A nanobody against a bacterial GCN5 family acetyltransferase

The acetyltransferase target: MQWQRGDYTISTDPALLDYAAIVAGLHQTYWAAERDPAIIIRSVEHSLCFGVYHGQQQIGLARVITDYAVFAYIDDVYILAEHRGQGLGKWLVQTMLAYPELQGLRRWLLATRNAQGLYAQVGFGPLASAEPWMEIFKQQTEN

The starting nanobody, a 113-residue VHH: DVQLQASGGGSVQAGGSLRLSCVASQNILSFKFMGWYRQVPGSQRERVALIIKKTTDYAGSVEGRFTISRDNAKNSIYLQMNNLKPEDSAVYYCRAFRDSSYWGQGTQVTVSS

The two are predicted to dock like this:
């Protein structure tokens, strides 16, 4: 599927994904600056990805980990700096939430350091309770 | 089954140039990416340059000085290293990735001031 707004396109077609652009884009983020390109490519291959394109150039991504039935986790959302300020981030998240195969999920989850305002505009809020959530966290060792 | 042979290392004075070569035993178009990494003793390997299809990616410390290139007919990638600095001294490793990573033996680059 694809969606258009002006010269921008959002697409879920895996054939359009530009792995070099995704690696470079994620390396500009605070959370993935040191992530191994092999890990980036593997994660993209095993996720539902929404690419954001300006013409034929990929300038953004959202990566959704999901079973299409119960749960979705949003990760690796970025818009390249030179394309920000045009509402593309909100449009991307709205497009993900409206995606036909993702309707009816019990839970959408994400973590963000500084984009709470963006996600709040489309219905995300803080966890009602953190108590039932558990994790094994491993500090990443890059390189 | 995949063998990578790196060559072209050596000693050079600061400001000099070297060209590294890496020859693959298989068609390099079968790899999702290839690239160069480097390592100083006691540190982790760090990315230097990648080539993914027609796109190149560089670590900030080498951008503008190093150029990765590919010759599909020779199943090879290269790293042209210009304006070398003492901090570029390291063992340089060639990498190819398909479903797992394949690494060449390192080639030593030593840059003296």
């Amino acid at each position: 599927m694809q969606w258009q707004r002006g010269d921008y396109t959002i697409s879920t077609d895996p054939a359009l994904l530009d792995y070099a652009a995704i690696v470079a884009g994620l390396h500009q983020t605070y959370w993935a600056a040191e992530r191994d390109p092999a890990i980036i490519i593997r994660s993209v291959e095993h996720s539902l990805c929404f690419g954001v394109y300006h013409g034929q150039q990929q300038i953004g991504l959202a990566r959704v980990i999901t079973d299409y039935a119960v749960f979705a986790y949003i990760d690796d959302v970025y818009i390249l700096a030179e394309h920000r300020g045009q509402g593309l981030g909100k449009w991307l998240v709205q497009t993900m939430l409206a995606y036909p195969e993702l309707q009816g999920l019990r839970r959408w989850l994400l973590a963000t350091r500084n984009a709470q305002g963006l996600y709040a505009q489309v219905g995300f809020g803080p966890l009602a309770s953190a108590e039932p959530w558990m994790e094994i966290f491993k500090q990443q060792t890059e390189n | 089954d995949v063998q990578l042979q790196a060559s072209g290392g050596g000693s050079v004075q600061a400001g000099g140039s070297l060209r590294l070569s890496c020859v693959a035993s298989q068609n390099i178009l079968s790899f999702k990416f290839m690239g160069w990494y480097r390592q100083v003793p006691g540190s982790q390997r760090e990315r230097v340059a990648l080539i993914i299809k027609k796109t190149t990616d560089y670590a900030g410390s080498v951008e503008g000085r190093f150029t990765i290139s590919r010759d599909n007919a020779k199943n090879s990638i290269y790293l042209q290293m210009n304006n070398l600095k003492p901090e570029d001294s390291a063992v340089y490793y060639c990498r190819a990735f398909r479903d797992s990573s394949y690494w060449g033996q390192g080639t030593q680059v030593t840059v003296s001031s």

The site comprised two helical stretches of the target, one carrying Tyr19, Ala20, Val23, Ala24 and His27, the other Pro37, Ala38, Ile41, Arg42 and Glu45, with Arg35 and Asp36 in a loop between them. Both chains are numbered sequentially, without an antibody numbering scheme. All structures and mutational effects described here were computed, not measured.

The first step, K32P in CDR1, was predicted to destabilize the complex. Lys32 had formed a salt bridge with the target's Glu45, and the variant could not be placed reliably. Proline removes the charge and restricts the backbone, either of which could have been responsible. The starting sequence remained the working design.

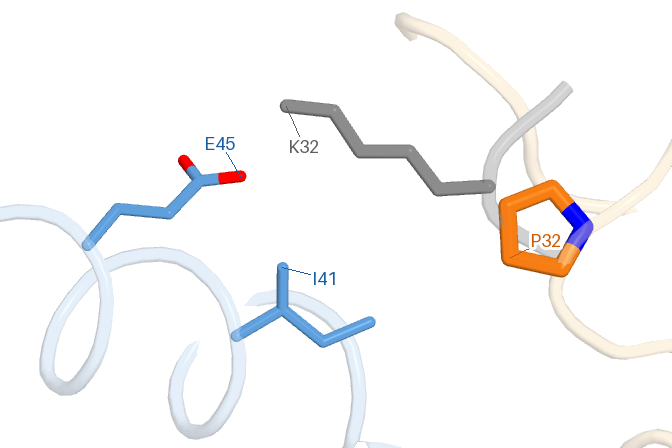
K32P beside the target's Ile41 and Glu45, with the old side chain gray, the new one orange and target residues blue. Dashes in these pictures mark polar contacts in a single prediction; some don't hold up in repeat predictions, and the text doesn't count them.

Next, I52D and D57E together in CDR2 reduced predicted binding. Ile52 had rested on the target's Tyr19, Ala20 and Val23, while Asp57 only grazed its Ala24. No dependable binding geometry emerged. Burying a carboxylate against that nonpolar patch was a plausible cost, though the mutations were not separated. Both were dropped.

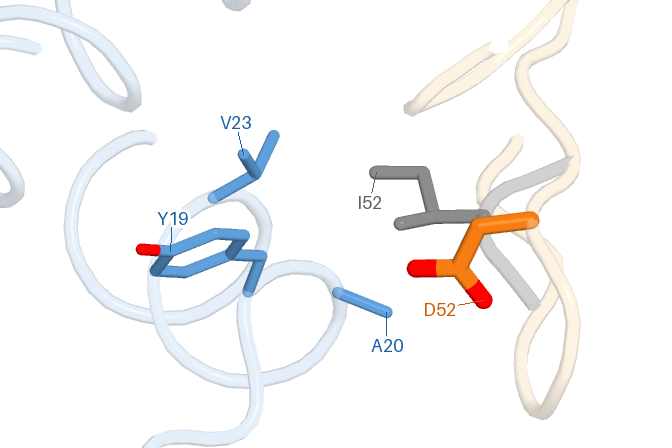
I52D, laid onto the earlier design's pose, near the target's Tyr19, Ala20 and Val23.

F97I in CDR3 was disfavored by the calculation. The Phe97 ring had lain against the target's Ala38, and with isoleucine the docking became uncertain. A shorter, branched side chain probably covered this small residue less well than a flat ring, and phenylalanine stayed.

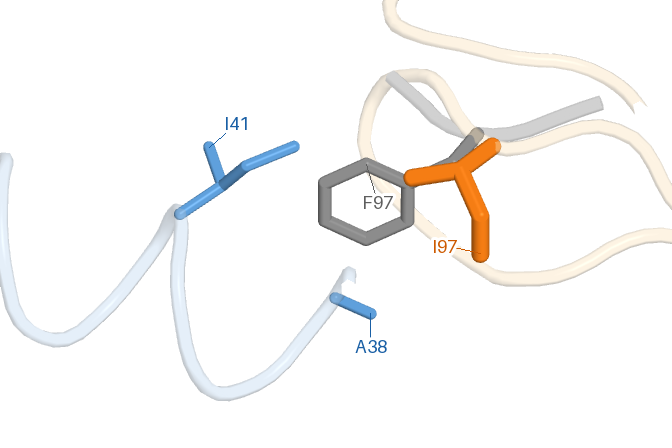
F97I with the target's Ala38 and Ile41.

With T55L and D57E in CDR2, the nanobody was predicted to bind much more tightly. Leu55 kept the threonine's contact with the target's Ala20, now with a wholly nonpolar side chain. Glu57, a methylene longer than aspartate, reached the target's His27, hydrogen bonding to it and lying against it. Elsewhere, the nanobody's Lys32 gained contact with the target's Ile41, and Ile52 lost the target's Tyr19. Either mutation could have contributed, and both entered the working design. In hindsight, this pointed to Asp52 as the likelier liability in the earlier pair.

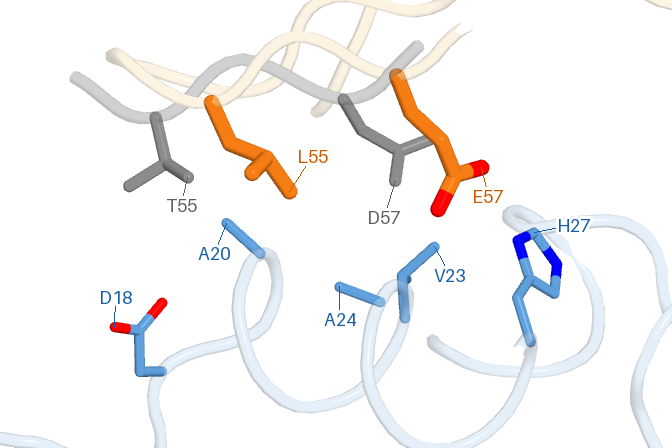
T55L and D57E with the target's Asp18, Ala20, Val23, Ala24 and His27.

F97Y and S101D in CDR3 improved predicted binding. Tyr97 preserved the aromatic contact with the target's Ala38, and neither serine nor aspartate at 101 engaged the target consistently. Leu55, meanwhile, extended its packing to the target's Ala24. The local contacts offered no clear explanation, but both mutations were carried forward.

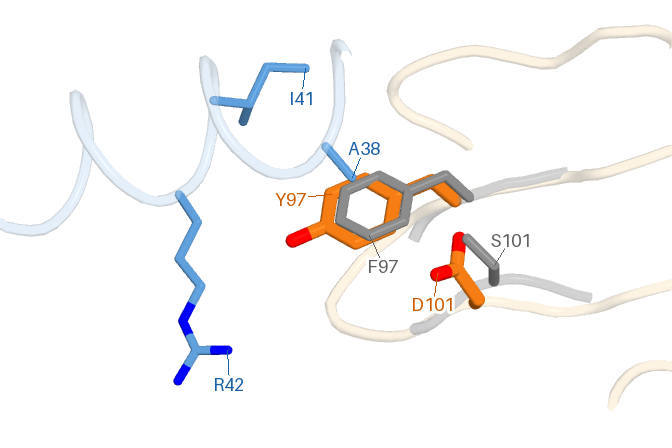
F97Y and S101D with the target's Ala38, Ile41 and Arg42.

The pair E57Q and R95G was strongly disfavored. Glu57 had held the target's His27, and Arg95 in CDR3 had formed a salt bridge with its Asp36. Glutamine can still hydrogen bond but lacks the charge, and glycine has no side chain to offer. Altering both polar links probably explained why no convincing complex was found, and the pair was discarded.

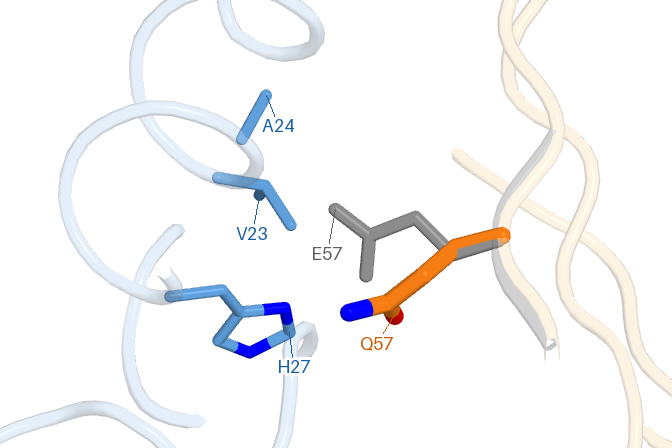
E57Q, laid onto the earlier design's pose, near the target's Val23, Ala24 and His27.

L50F in CDR2, combined with R95F, was predicted to destabilize the complex greatly. Leu50 had touched the target's Pro37, and Phe50 reached Val23 and His27 as well. Phe95 traded the Asp36 salt bridge for packing on the target's Ala38. The nanobody's Tyr37 and Arg47 took up Asp36 through a hydrogen bond and a salt bridge, and Lys32 met the target's Tyr19, but Phe33 lost the target's Ile41. The rings apparently shifted the interface into a poorer fit despite the new contacts, and neither was kept.

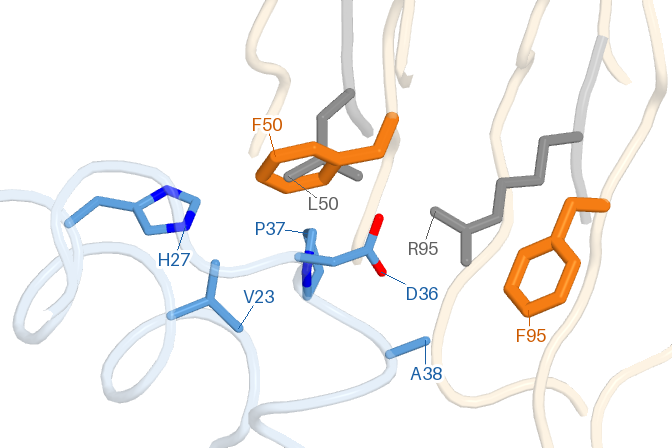
L50F and R95F with the target's Val23, His27, Asp36, Pro37 and Ala38.

F33Y alone, in CDR1, sharply reduced predicted binding. Phe33 had nestled against the target's Pro37, Ala38 and Ile41, whereas the tyrosine variant had no trustworthy placement. Only a hydroxyl had been added, suggesting a snug, nonpolar spot with no room or partner for it. Phenylalanine was retained.

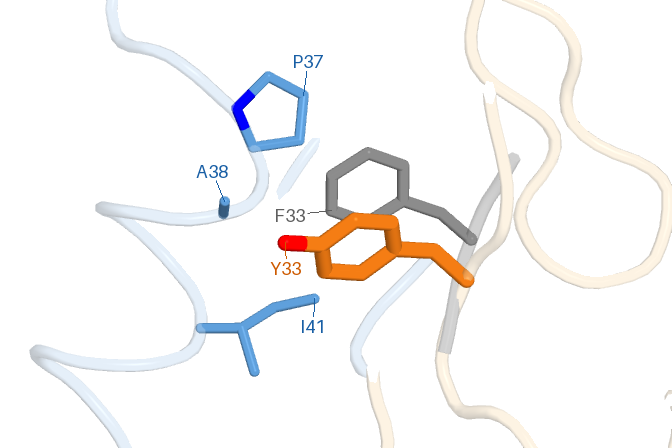
F33Y against the target's Pro37, Ala38 and Ile41.

The variant carrying F33L and E57Y was predicted to bind far more weakly. Its orientation on the target was unresolved. Leucine may have underfilled the space Phe33 occupied, and tyrosine replaced the carboxylate at the target's His27 with a bulky ring. The blame could not be divided, and the working design stood.

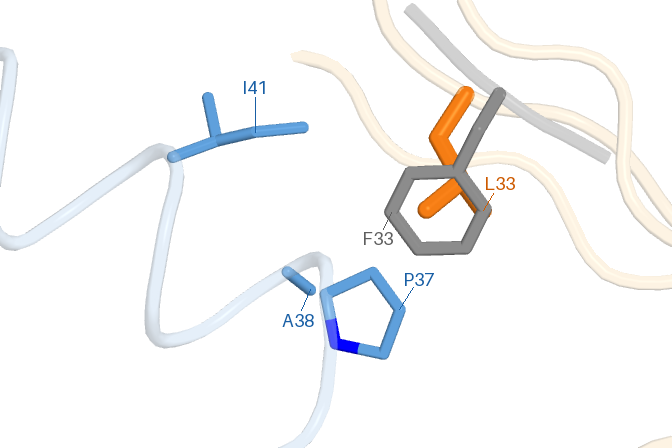
F33L with the target's Pro37, Ala38 and Ile41.

F33Y with R95S was heavily disfavored and set aside. Serine could not reproduce the arginine's salt bridge to the target's Asp36, and the docking was again uncertain. Since Tyr33 had been very costly alone, this step said little about serine itself.

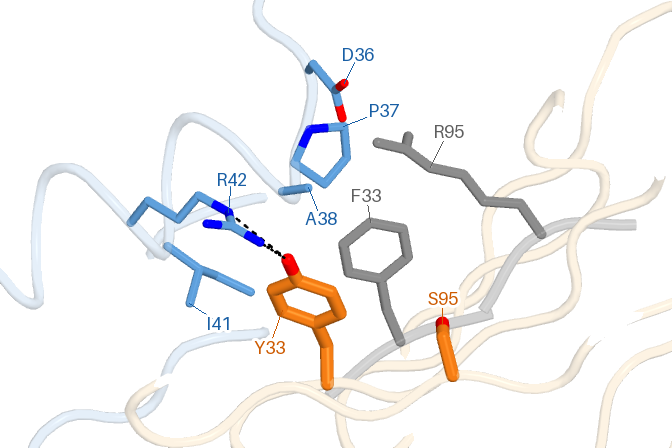
F33Y and R95S with the target's Asp36, Pro37, Ala38, Ile41 and Arg42.

I52L and K53G in CDR2 were predicted to stabilize the complex. Leu52 lay on the target's Ala20 and Val23, as isoleucine had, and position 53 made no lasting contact before or after. The neighboring Leu55 now reached the target's Val23 too. Different branching at 52, or glycine's backbone freedom, may have let the loop settle closer. Both joined the working design.

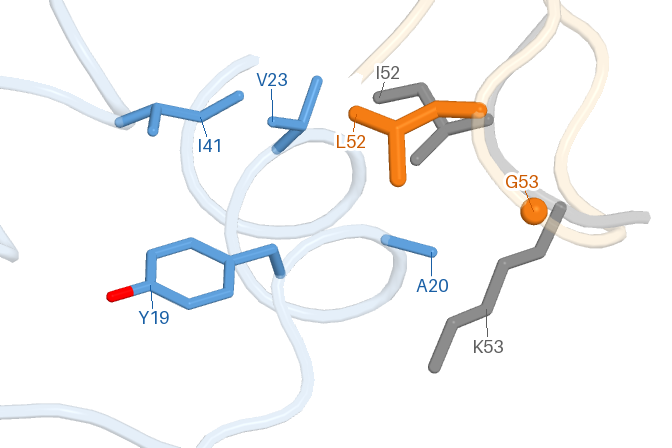
I52L and K53G with the target's Tyr19, Ala20, Val23 and Ile41.

R95K and Y97L in CDR3 reduced predicted binding. Lys95 kept the salt bridge to the target's Asp36, which the nanobody's Tyr37 and Arg47 also engaged. Leu97 touched the target's Ile41 as well as Ala38, while Phe33 lost Ile41, as it had in the L50F and R95F variant. Preserving charge and hydrophobicity was apparently insufficient, perhaps because the shapes of the guanidinium and the ring mattered. Neither mutation was adopted.

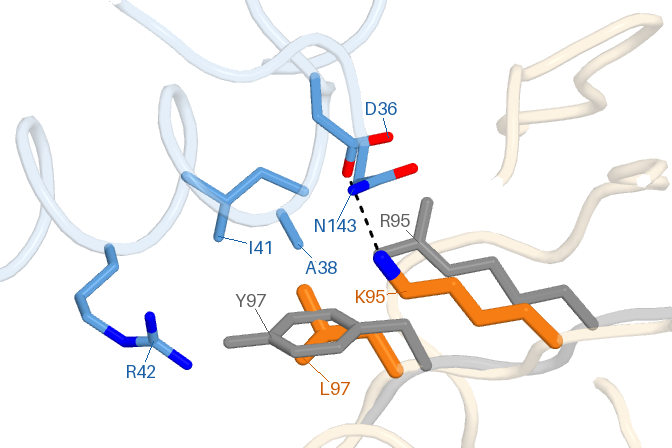
R95K and Y97L with the target's Asp36, Ala38, Ile41, Arg42 and Asn143.

L55Y with R95N was predicted to destabilize the complex severely, and no reliable arrangement was found. Leu55 had fitted across the target's Ala20, Val23 and Ala24, where tyrosine may have been too large. Asparagine was short and neutral where Arg95 had paired with the target's Asp36. Both mutations were left behind.

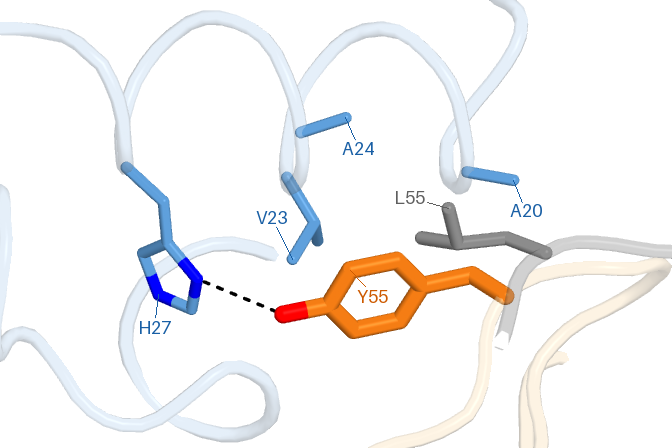
L55Y with the target's Ala20, Val23, Ala24 and His27.

For F33Y and Y97D together, predicted binding fell steeply. Both original rings had touched the target's Ala38, and the variant lacked a well-defined binding mode. Aspartate seemed ill suited to that nonpolar surface, but Tyr33 alone could have accounted for the result. The working design was unchanged.

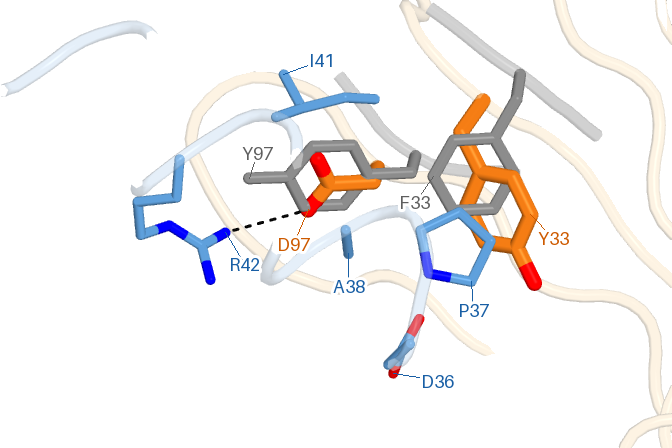
F33Y and Y97D with the target's Asp36, Pro37, Ala38, Ile41 and Arg42.

K54S in CDR2 was favored by the calculation and kept. Neither lysine nor serine made a persistent contact with the target, so the contacts did not explain the gain. An indirect effect on loop shape or charge was possible.

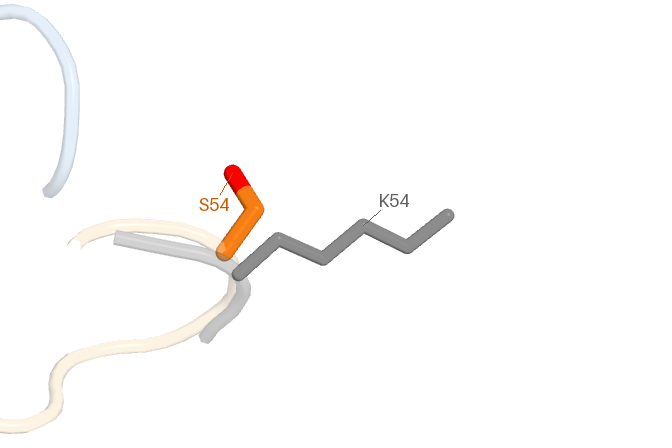
K54S, with no target residue close enough to be drawn.

The best design thus carried I52L, K53G, K54S, T55L, D57E, F97Y and S101D. It was predicted to bind much more tightly than the starting nanobody, with a confidently modelled interface.

Its sequence: DVQLQASGGGSVQAGGSLRLSCVASQNILSFKFMGWYRQVPGSQRERVALILGSLTEYAGSVEGRFTISRDNAKNSIYLQMNNLKPEDSAVYYCRAYRDSDYWGQGTQVTVSS

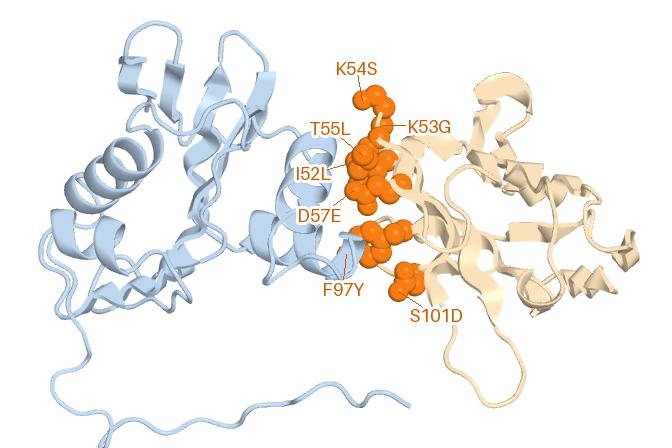
The final complex, with the target pale blue, the nanobody pale orange and side chains differing from the start as orange spheres.

Overall, the predictions favored closely fitted nonpolar packing flanked by polar links. On one helix, the nanobody's Leu52 covered the target's Tyr19, Ala20 and Val23, Leu55 covered Ala20, Val23 and Ala24, and Glu57 hydrogen bonded to His27. On the other, Phe33 sat against the target's Pro37, Ala38 and Ile41, with Leu50 and framework Arg47 on Pro37 and an aromatic ring at 97 on Ala38. Lys32 touched the target's Ile41 and paired with Glu45, and Arg95 paired with its Asp36. Small residues at 53 and 54 accompanied gains without steady contacts of their own.

The clearest mutations to avoid, each disfavored alone, were proline at 32, tyrosine at 33 and isoleucine at 97. The predictions also argued against a carboxylate at 52, bulky rings at 50, 55 or 57, and any of the tested replacements for Arg95, although those were only seen alongside other mutations.